# Fitting a helical minibinder to shikimate kinase

The target is shikimate kinase from Cyanophyceae: MSLVTALNGLDLFLVGLMGSGKTTIGKLLAESLGYTYVDTDSLIENVTGRSIPEIFASDGEAGFRQIETQVLEEVASYRRLVVATGGGIVIRPENWSYLQQGLVIWLDVPIPELLRRLEGDQNRPLLQTEAPATTLQALWEQRRDRYAQADLRIAIEASEDPEVTMQRILEVIPSVLKNSADSSPAEIET

The starting design is a 92-residue minibinder: MSEEKLRRLFEERLRFPHNDPEEERRLRREVIEEQFELVREYAGGEREEFRRAVEELIEEFLEEHKDDLEIRIKLLRIFILMYDFVERDYGQ

The two are predicted to dock like this:
């Protein structure tokens, strides 16, 4: 049985801190599986017409998280998606009711490597502080137990080629599908 | 086919009441077959022209509904359906 057939249209949700490779790995996975790639942060910006920093400024973090949950609910109703999620998608417990409708994959990158990847990134104001390593460490400590609820943890070594990482993910997916009999929504007829 | 006909078809589907999940899934599939075939004919069959045409319509609908976040979130249906259509019907 091919991996695509075994997945039966099951969505893949990528979780992890900023810089963990969700976009690059997500696009590679989608291409390999014939799935559609989407990014929840991009969808949020499209539907609100505002950047994420603008949403935080106008609605606060709580307002952003409410919108994030609404977007995630809509995304989870589709099949054959690879979904890159924001780094904080795991914060609200109700988001897990949507994430668990697919296969959740944690891209786990060590903090030093994240810092190296994010060096010079002007799109992350939190990392433009005087202590970006301290900021990332705090986010990691706040979120690590929640990321650990993922179905797969992919520990990513420094300098690993994204295509190698994608292949590793594809190789381990069958090991977790053996126990996912109730992951087949009724929408898959044709 | 006129742009106004495409707009009306999208507007009708965005406002469709969904009280039954099975009915909603069936109508989503019908939306792909009806709406995107019409947009594909409008765009002349080219992948990037089709993508651009759908994105332009979505931007117009976003502006028309700038005061209604619930409807703007429903526009994700068209983005996701467009990407799925492109992967299946243009990517052979």

The site on the target combines nonpolar side chains (V38, L43, V47, I67, V71) with polar ones (T36, Q70, E74, S77) and a loop bearing Y78, R79 and R80. All structures and binding outcomes here are computed, so experiments might tell a different story. Each trial applies several swaps to the working design, the best one so far.

## The body of helix 4

Trial 1 makes R25N/R29Y/I80L, removing two positive charges from binder helix 2 and reshaping a nonpolar side chain in helix 4. The starting design has no reliable placement on the target, so the old contacts are unknown. The set is predicted to be tolerated, with essentially no change. Placement stays uncertain, and the swaps are not kept.

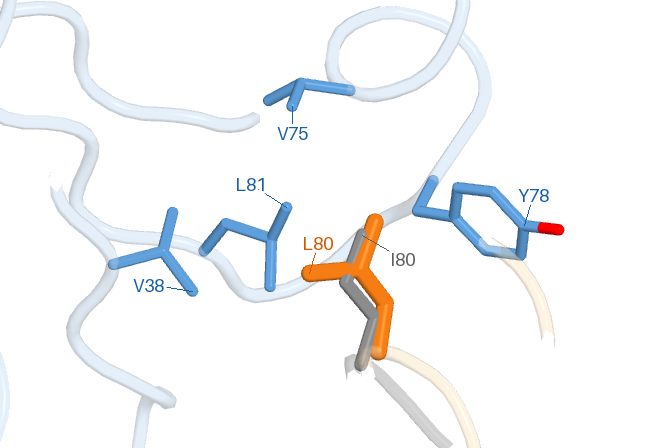
I80L with target V38, V75, Y78 and L81, showing the old side chain in gray, the new in orange and target residues in blue. In every panel, a dashed line is a polar contact in that particular model; the discussion ignores those that don't recur across predictions.

Trial 2, R28L/R72K/E87G, puts leucine in helix 2, and lysine and glycine in helix 4, again at positions without known partners. The combination is predicted to be damaging. No clear complex emerges to explain this, though glycine may loosen the helix.

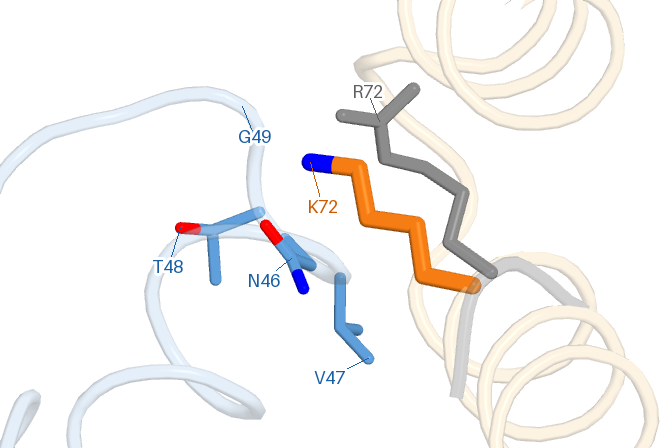
R72K beside target N46, V47, T48 and G49.

In trial 3, L62P/L69M/I80Y replaces aliphatic residues in helices 3 and 4, all with unknown contacts. These swaps are predicted to be damaging. The binder remains unsettled, and proline, which lacks a backbone NH, may disrupt helix 3.

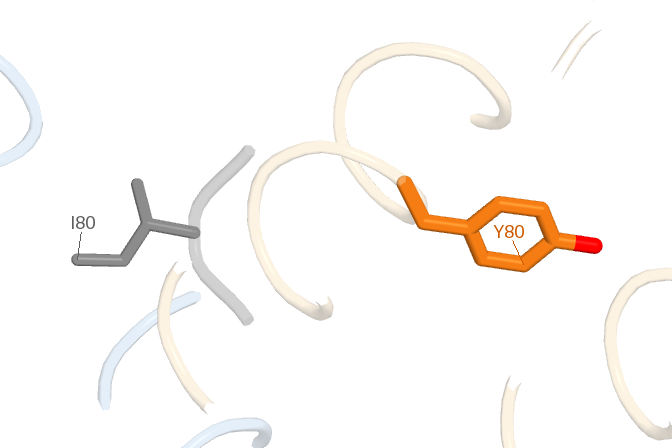
I80Y, with the old binder laid onto the new pose and no target residue near enough to draw.

Trial 4 applies E12R/L14I/L81F/D84H across helix 1, the following loop and helix 4, where no partners are yet defined. The set is predicted to be advantageous and gives the new working design. The binder now takes a definite position, with H84 hydrogen-bonded to target T36. Its R12, I14 and F81 make no lasting target contact and might act through the fold, but no single swap can be credited.

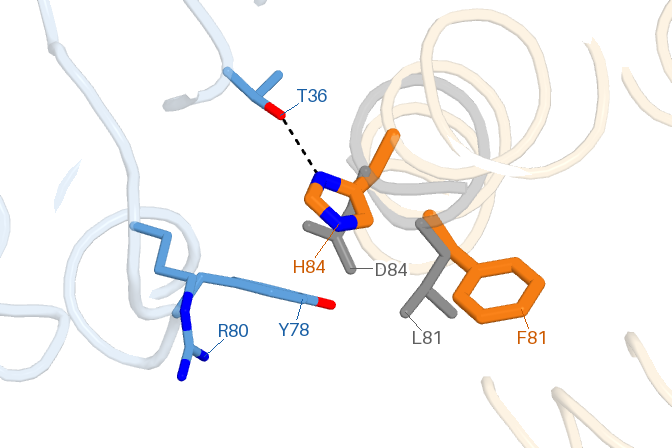
D84H and L81F with target T36, Y78 and R80.

## The nonpolar patch around target V47

Trial 5 makes I73K/K74N/L76G. Binder I73 rests on target V47 and Q70, binder K74 grazes target E74, and binder L76 covers target L43, V47 and V71. The change is predicted to be damaging. The defined placement is lost, plausibly because lysine brings charge to a nonpolar patch while glycine leaves it uncovered.

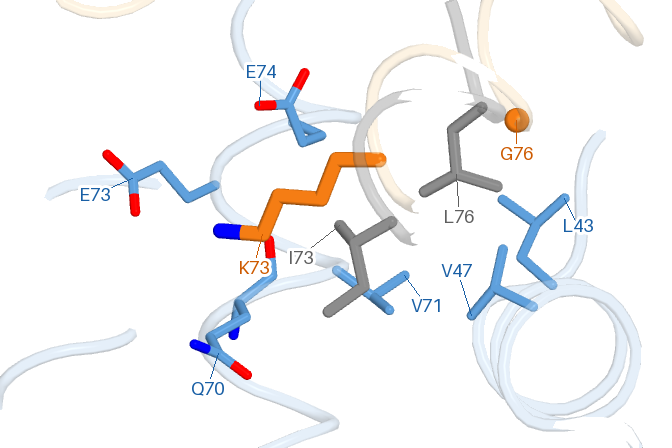
L76G and I73K laid onto the earlier pose, near target L43, V47, Q70 and V71.

Trial 6 tests R72I/I73T/F79Q/R88K. Next to I73, binder R72 lies on target V47 and hydrogen-bonds to the backbone of V47 and T48. Binder F79 skims target N46 and V47, and binder R88 meets target G34. Together the swaps are predicted to be severely damaging. No dependable complex remains, perhaps because isoleucine cannot supply arginine's hydrogen bonds and threonine offers less nonpolar surface.

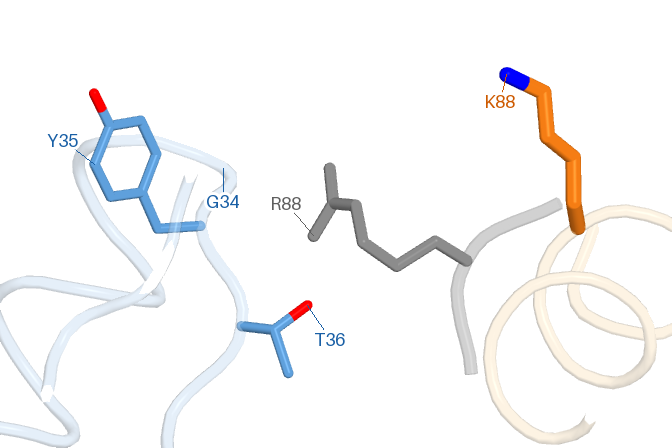
R88K laid onto the earlier pose, near target G34, Y35 and T36.

R72M/I73Y/K74N, in trial 7, alters consecutive binder residues facing target V47, T48, Q70 and, marginally, E74. It is predicted to be highly damaging, and the binding geometry becomes uncertain. Methionine's side chain cannot donate to the target backbone, and tyrosine may be too bulky for isoleucine's place.

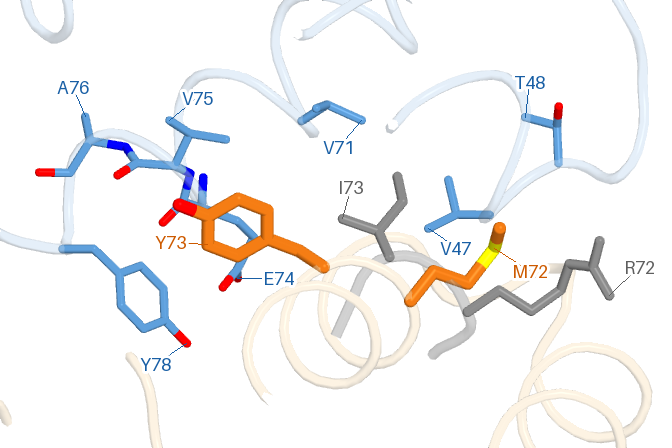
R72M and I73Y laid onto the earlier pose, near target V47, T48, V71 and E74.

Trial 8 makes R13Y/L76F/Y83A/H84G. Binder L76 sits on the nonpolar patch and H84 bonds to target T36, while R13 only brushes target Y78, as Y83 does target T36 and N46. The result is predicted to be strongly damaging. With no clear placement, the cause is conjectural: phenylalanine may crowd the patch, and glycine gives up a hydrogen-bonding side chain.

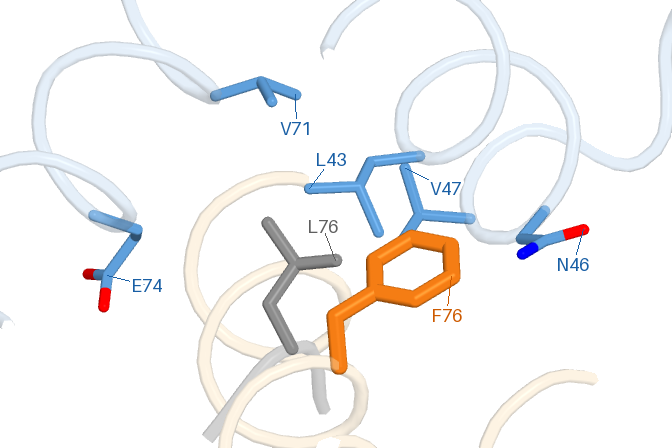
L76F laid onto the earlier pose, near target L43, V47 and V71.

## The flanks at target T36 and I67

In trial 9, E24F/I73H/H84D changes binder E24, which has no regular partner, I73 on target V47 and Q70, and H84 at target T36. The trio is predicted to be very damaging. The binder loses its defined position, possibly because polar histidine suits the V47 surface poorly.

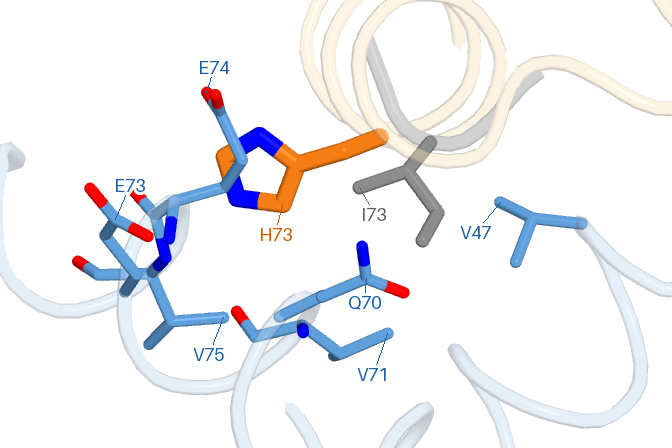
I73H laid onto the earlier pose, near target V47, Q70 and V71.

Trial 10, E24D/L69F/I73P, revisits binder E24 and I73 and enlarges L69, which leans on target I67. This is predicted to be damaging. New contacts cannot be assigned, but a proline within helix 4 probably distorts the stretch facing the patch.

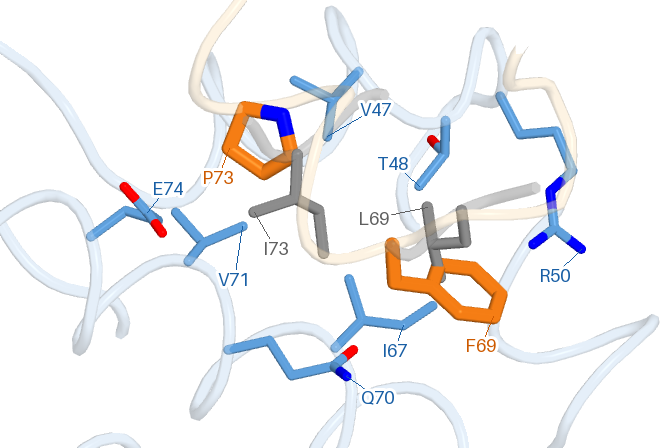
I73P and L69F laid onto the earlier pose, near target V47, I67 and Q70.

Trial 11 makes F50L/I78L/H84D. Binder F50 and I78 have no persistent target contact, whereas H84 bonds to target T36. The swaps are predicted to be advantageous and enter the working design. The restored D84 keeps that hydrogen bond and also packs against T36, although binder L76 loses its packing on target L43 and V47, and binder R88 on target G34. The gain may come from aspartate's fit or from the leucines adjusting the fold. Histidine 84 is evidently dispensable, which points to the other swaps in trial 9.

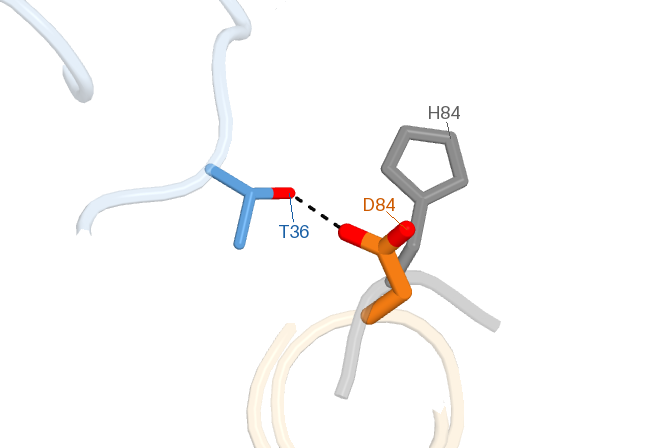
H84D beside target T36.

Trial 12 tests E24D/L69E/R72Q/R88L. Binder E24 lacks a steady partner, L69 covers target I67, R72 bonds to the target backbone at V47 and T48, and R88 lightly meets target G34 to T36. The set is predicted to be severely damaging. The complex is no longer well defined, perhaps because glutamate is unsuited to I67 and glutamine lacks arginine's reach.

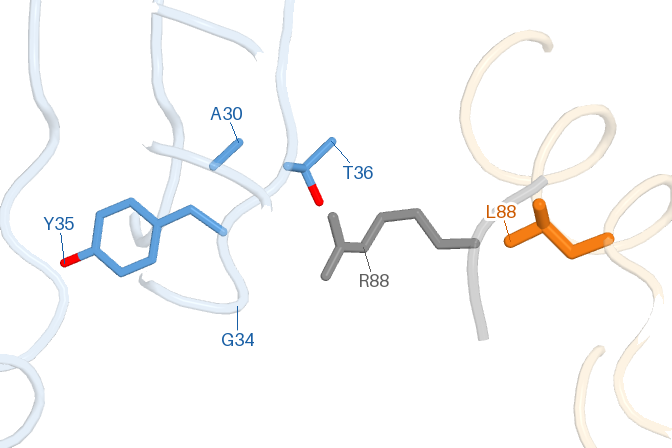
R88L laid onto the earlier pose, near target A30, G34, Y35 and T36.

## The surface around target E74 and Y78

In trial 13, R13Y/R28A/I73V replaces two binder arginines that graze target Y78 (R28 also grazes S77) and trims I73, now on target Q70 and V71. The effect is predicted to be highly damaging, and placement becomes unreliable. Even a slightly smaller residue 73 may weaken packing, but the lost arginines could matter as much.

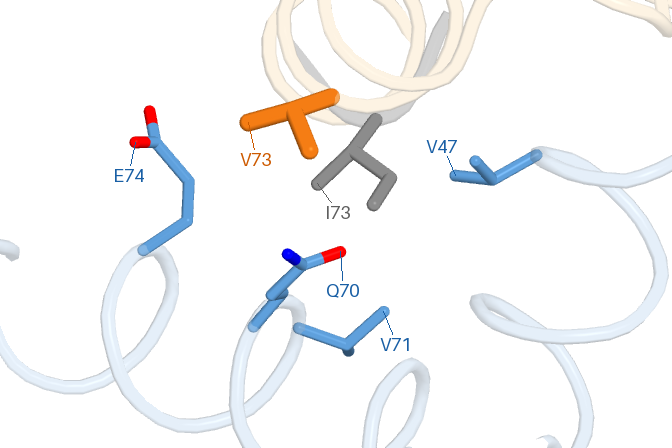
I73V with target V47, Q70, V71 and E74.

Trial 14 makes D20L/Q35L/Y83I. Binder D20, in a loop, and Q35, in helix 2, have no steady partners, while Y83 lies against target V38. The combination is predicted to be strongly advantageous and is carried forward. None of the new residues holds a target contact, yet the binder shifts. Its R13 now packs against target Y78 and forms a backbone-to-backbone hydrogen bond with target R79, despite approaching the like-charged R80. Binder R72 gives up its packing on target V47 and its bond to T48, and binder L76 leaves target E74. The benefit seems indirect, perhaps because a smaller residue 83 lets the binder settle toward the target loop.

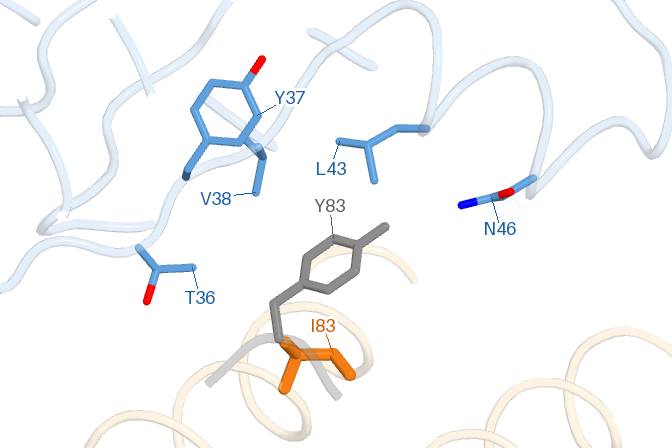
Y83I with target T36, V38, L43 and N46.

Trial 15 applies R72V/I73F/R77H/D84V along helix 4. Binder R72 bonds to the backbone of target V47, and I73 covers target V47, Q70 and V71. Binder R77 forms a salt bridge with target E74 and a hydrogen bond with S77, while binder D84 bonds to target T36 and Y78. Replacing them is predicted to be very damaging. In a shifted complex, V72 meets target T48, F73 target I67 and Q70, and V84 target Y78, while H77 hydrogen-bonds to target E74. The new packing apparently cannot repay the lost salt bridge and hydrogen bonds.

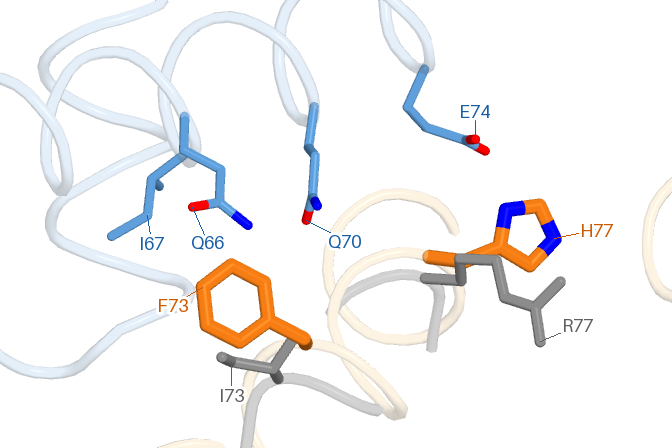
I73F and R77H near target Q66, I67, Q70 and E74, with the old binder laid onto the new pose.

Trial 16 tests R13Y/E34K/M82S. Binder R13 lies against target Y78 and R80 and pairs with the backbone of R79, whereas binder E34 and M82 have no lasting contacts. The variant is predicted to be strongly damaging. The binder moves, its Y13 only skims the loop, and its I14 and R15 lose their hold on target Y78 and S77. Tyrosine may fit poorly despite removing a repulsive charge, or serine may weaken the fold.

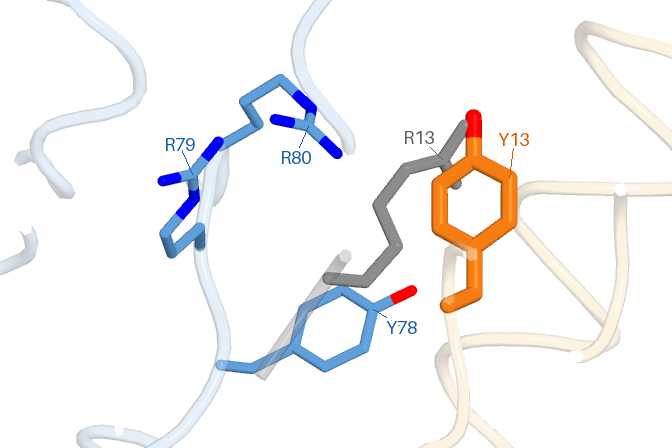
R13Y with target Y78, R79 and R80.

In trial 17, R13E/R72L/I80L alters binder R13 at the target loop, R72 at the backbone of target V47, and I80, which rests on target V38 and Y78. The swaps are predicted to be severely damaging, and no trustworthy placement survives. Glutamate might attract target R80, but any benefit seems outweighed, possibly by the lost R72 hydrogen bond or altered packing at binder position 80.

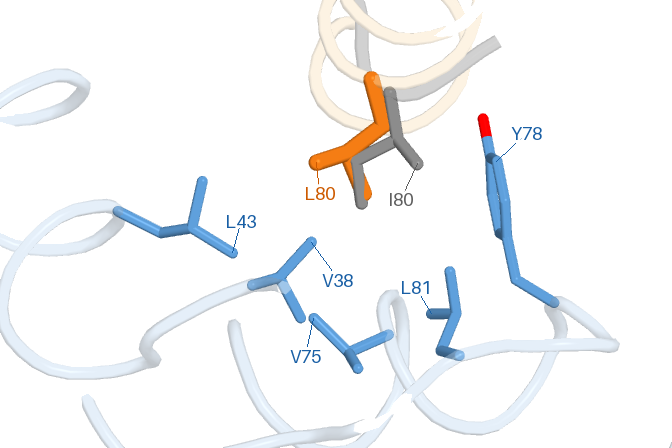
I80L with target V38, L43, V75, Y78 and L81.

Trial 18 makes E11K/R15K/K74E. Binder E11 has no regular partner, R15 lies on target S77 and pairs with its backbone, and K74 forms a salt bridge with target E74. The set is predicted to be highly damaging. The complex becomes uncertain, plausibly because the salt bridge gives way to repulsion between two glutamates.

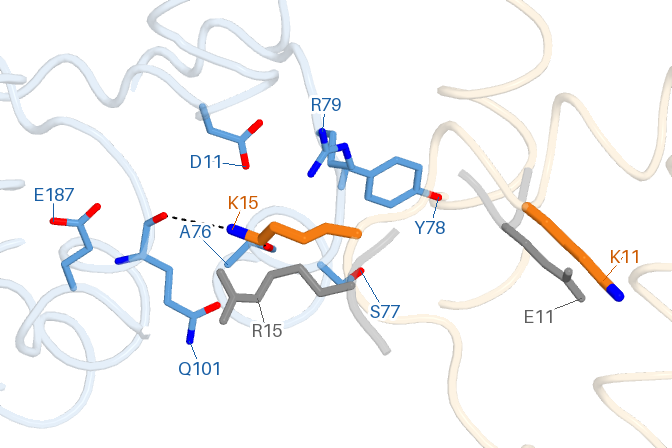
R15K and E11K with target S77, Y78, R79, Q101 and E187.

## The whole interface

The best design comes from trial 14 and is predicted to be far better than the start. It carries E12R/L14I/D20L/Q35L/F50L/I78L/L81F/Y83I, of which only I14 and F81 contact the target, both at Y78.

Its sequence is: MSEEKLRRLFERRIRFPHNLPEEERRLRREVIEELFELVREYAGGEREELRRAVEELIEEFLEEHKDDLEIRIKLLRLFIFMIDFVERDYGQ

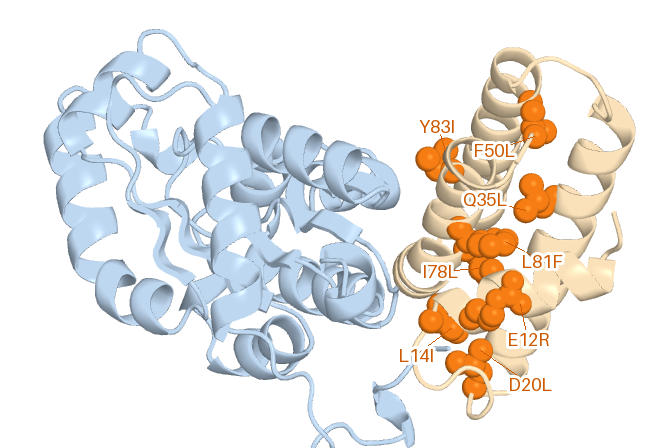
The final complex, with the target pale blue, the binder pale orange and side chains that differ from the start as orange spheres.

The predictions favor a helix that lays aliphatic L69, I73, L76 and I80 across target V38, L43, V47, I67 and V71, with binder I14 and F81 against target Y78. They favor polar anchors around this core: K74 and R77 opposite target E74, D84 bonding to target T36 and Y78, and long arginines at 72 and 88 reaching the target backbone at V47 and Y35. Binder R13 and R15 add packing and backbone pairing along target S77 to R80.

Because swaps always come in groups, the cautions are inferences. The predictions argue against charged, polar or aromatic replacements on the nonpolar patch, an acid facing target E74, loss of the anchoring arginines, and glycine or proline within the helices.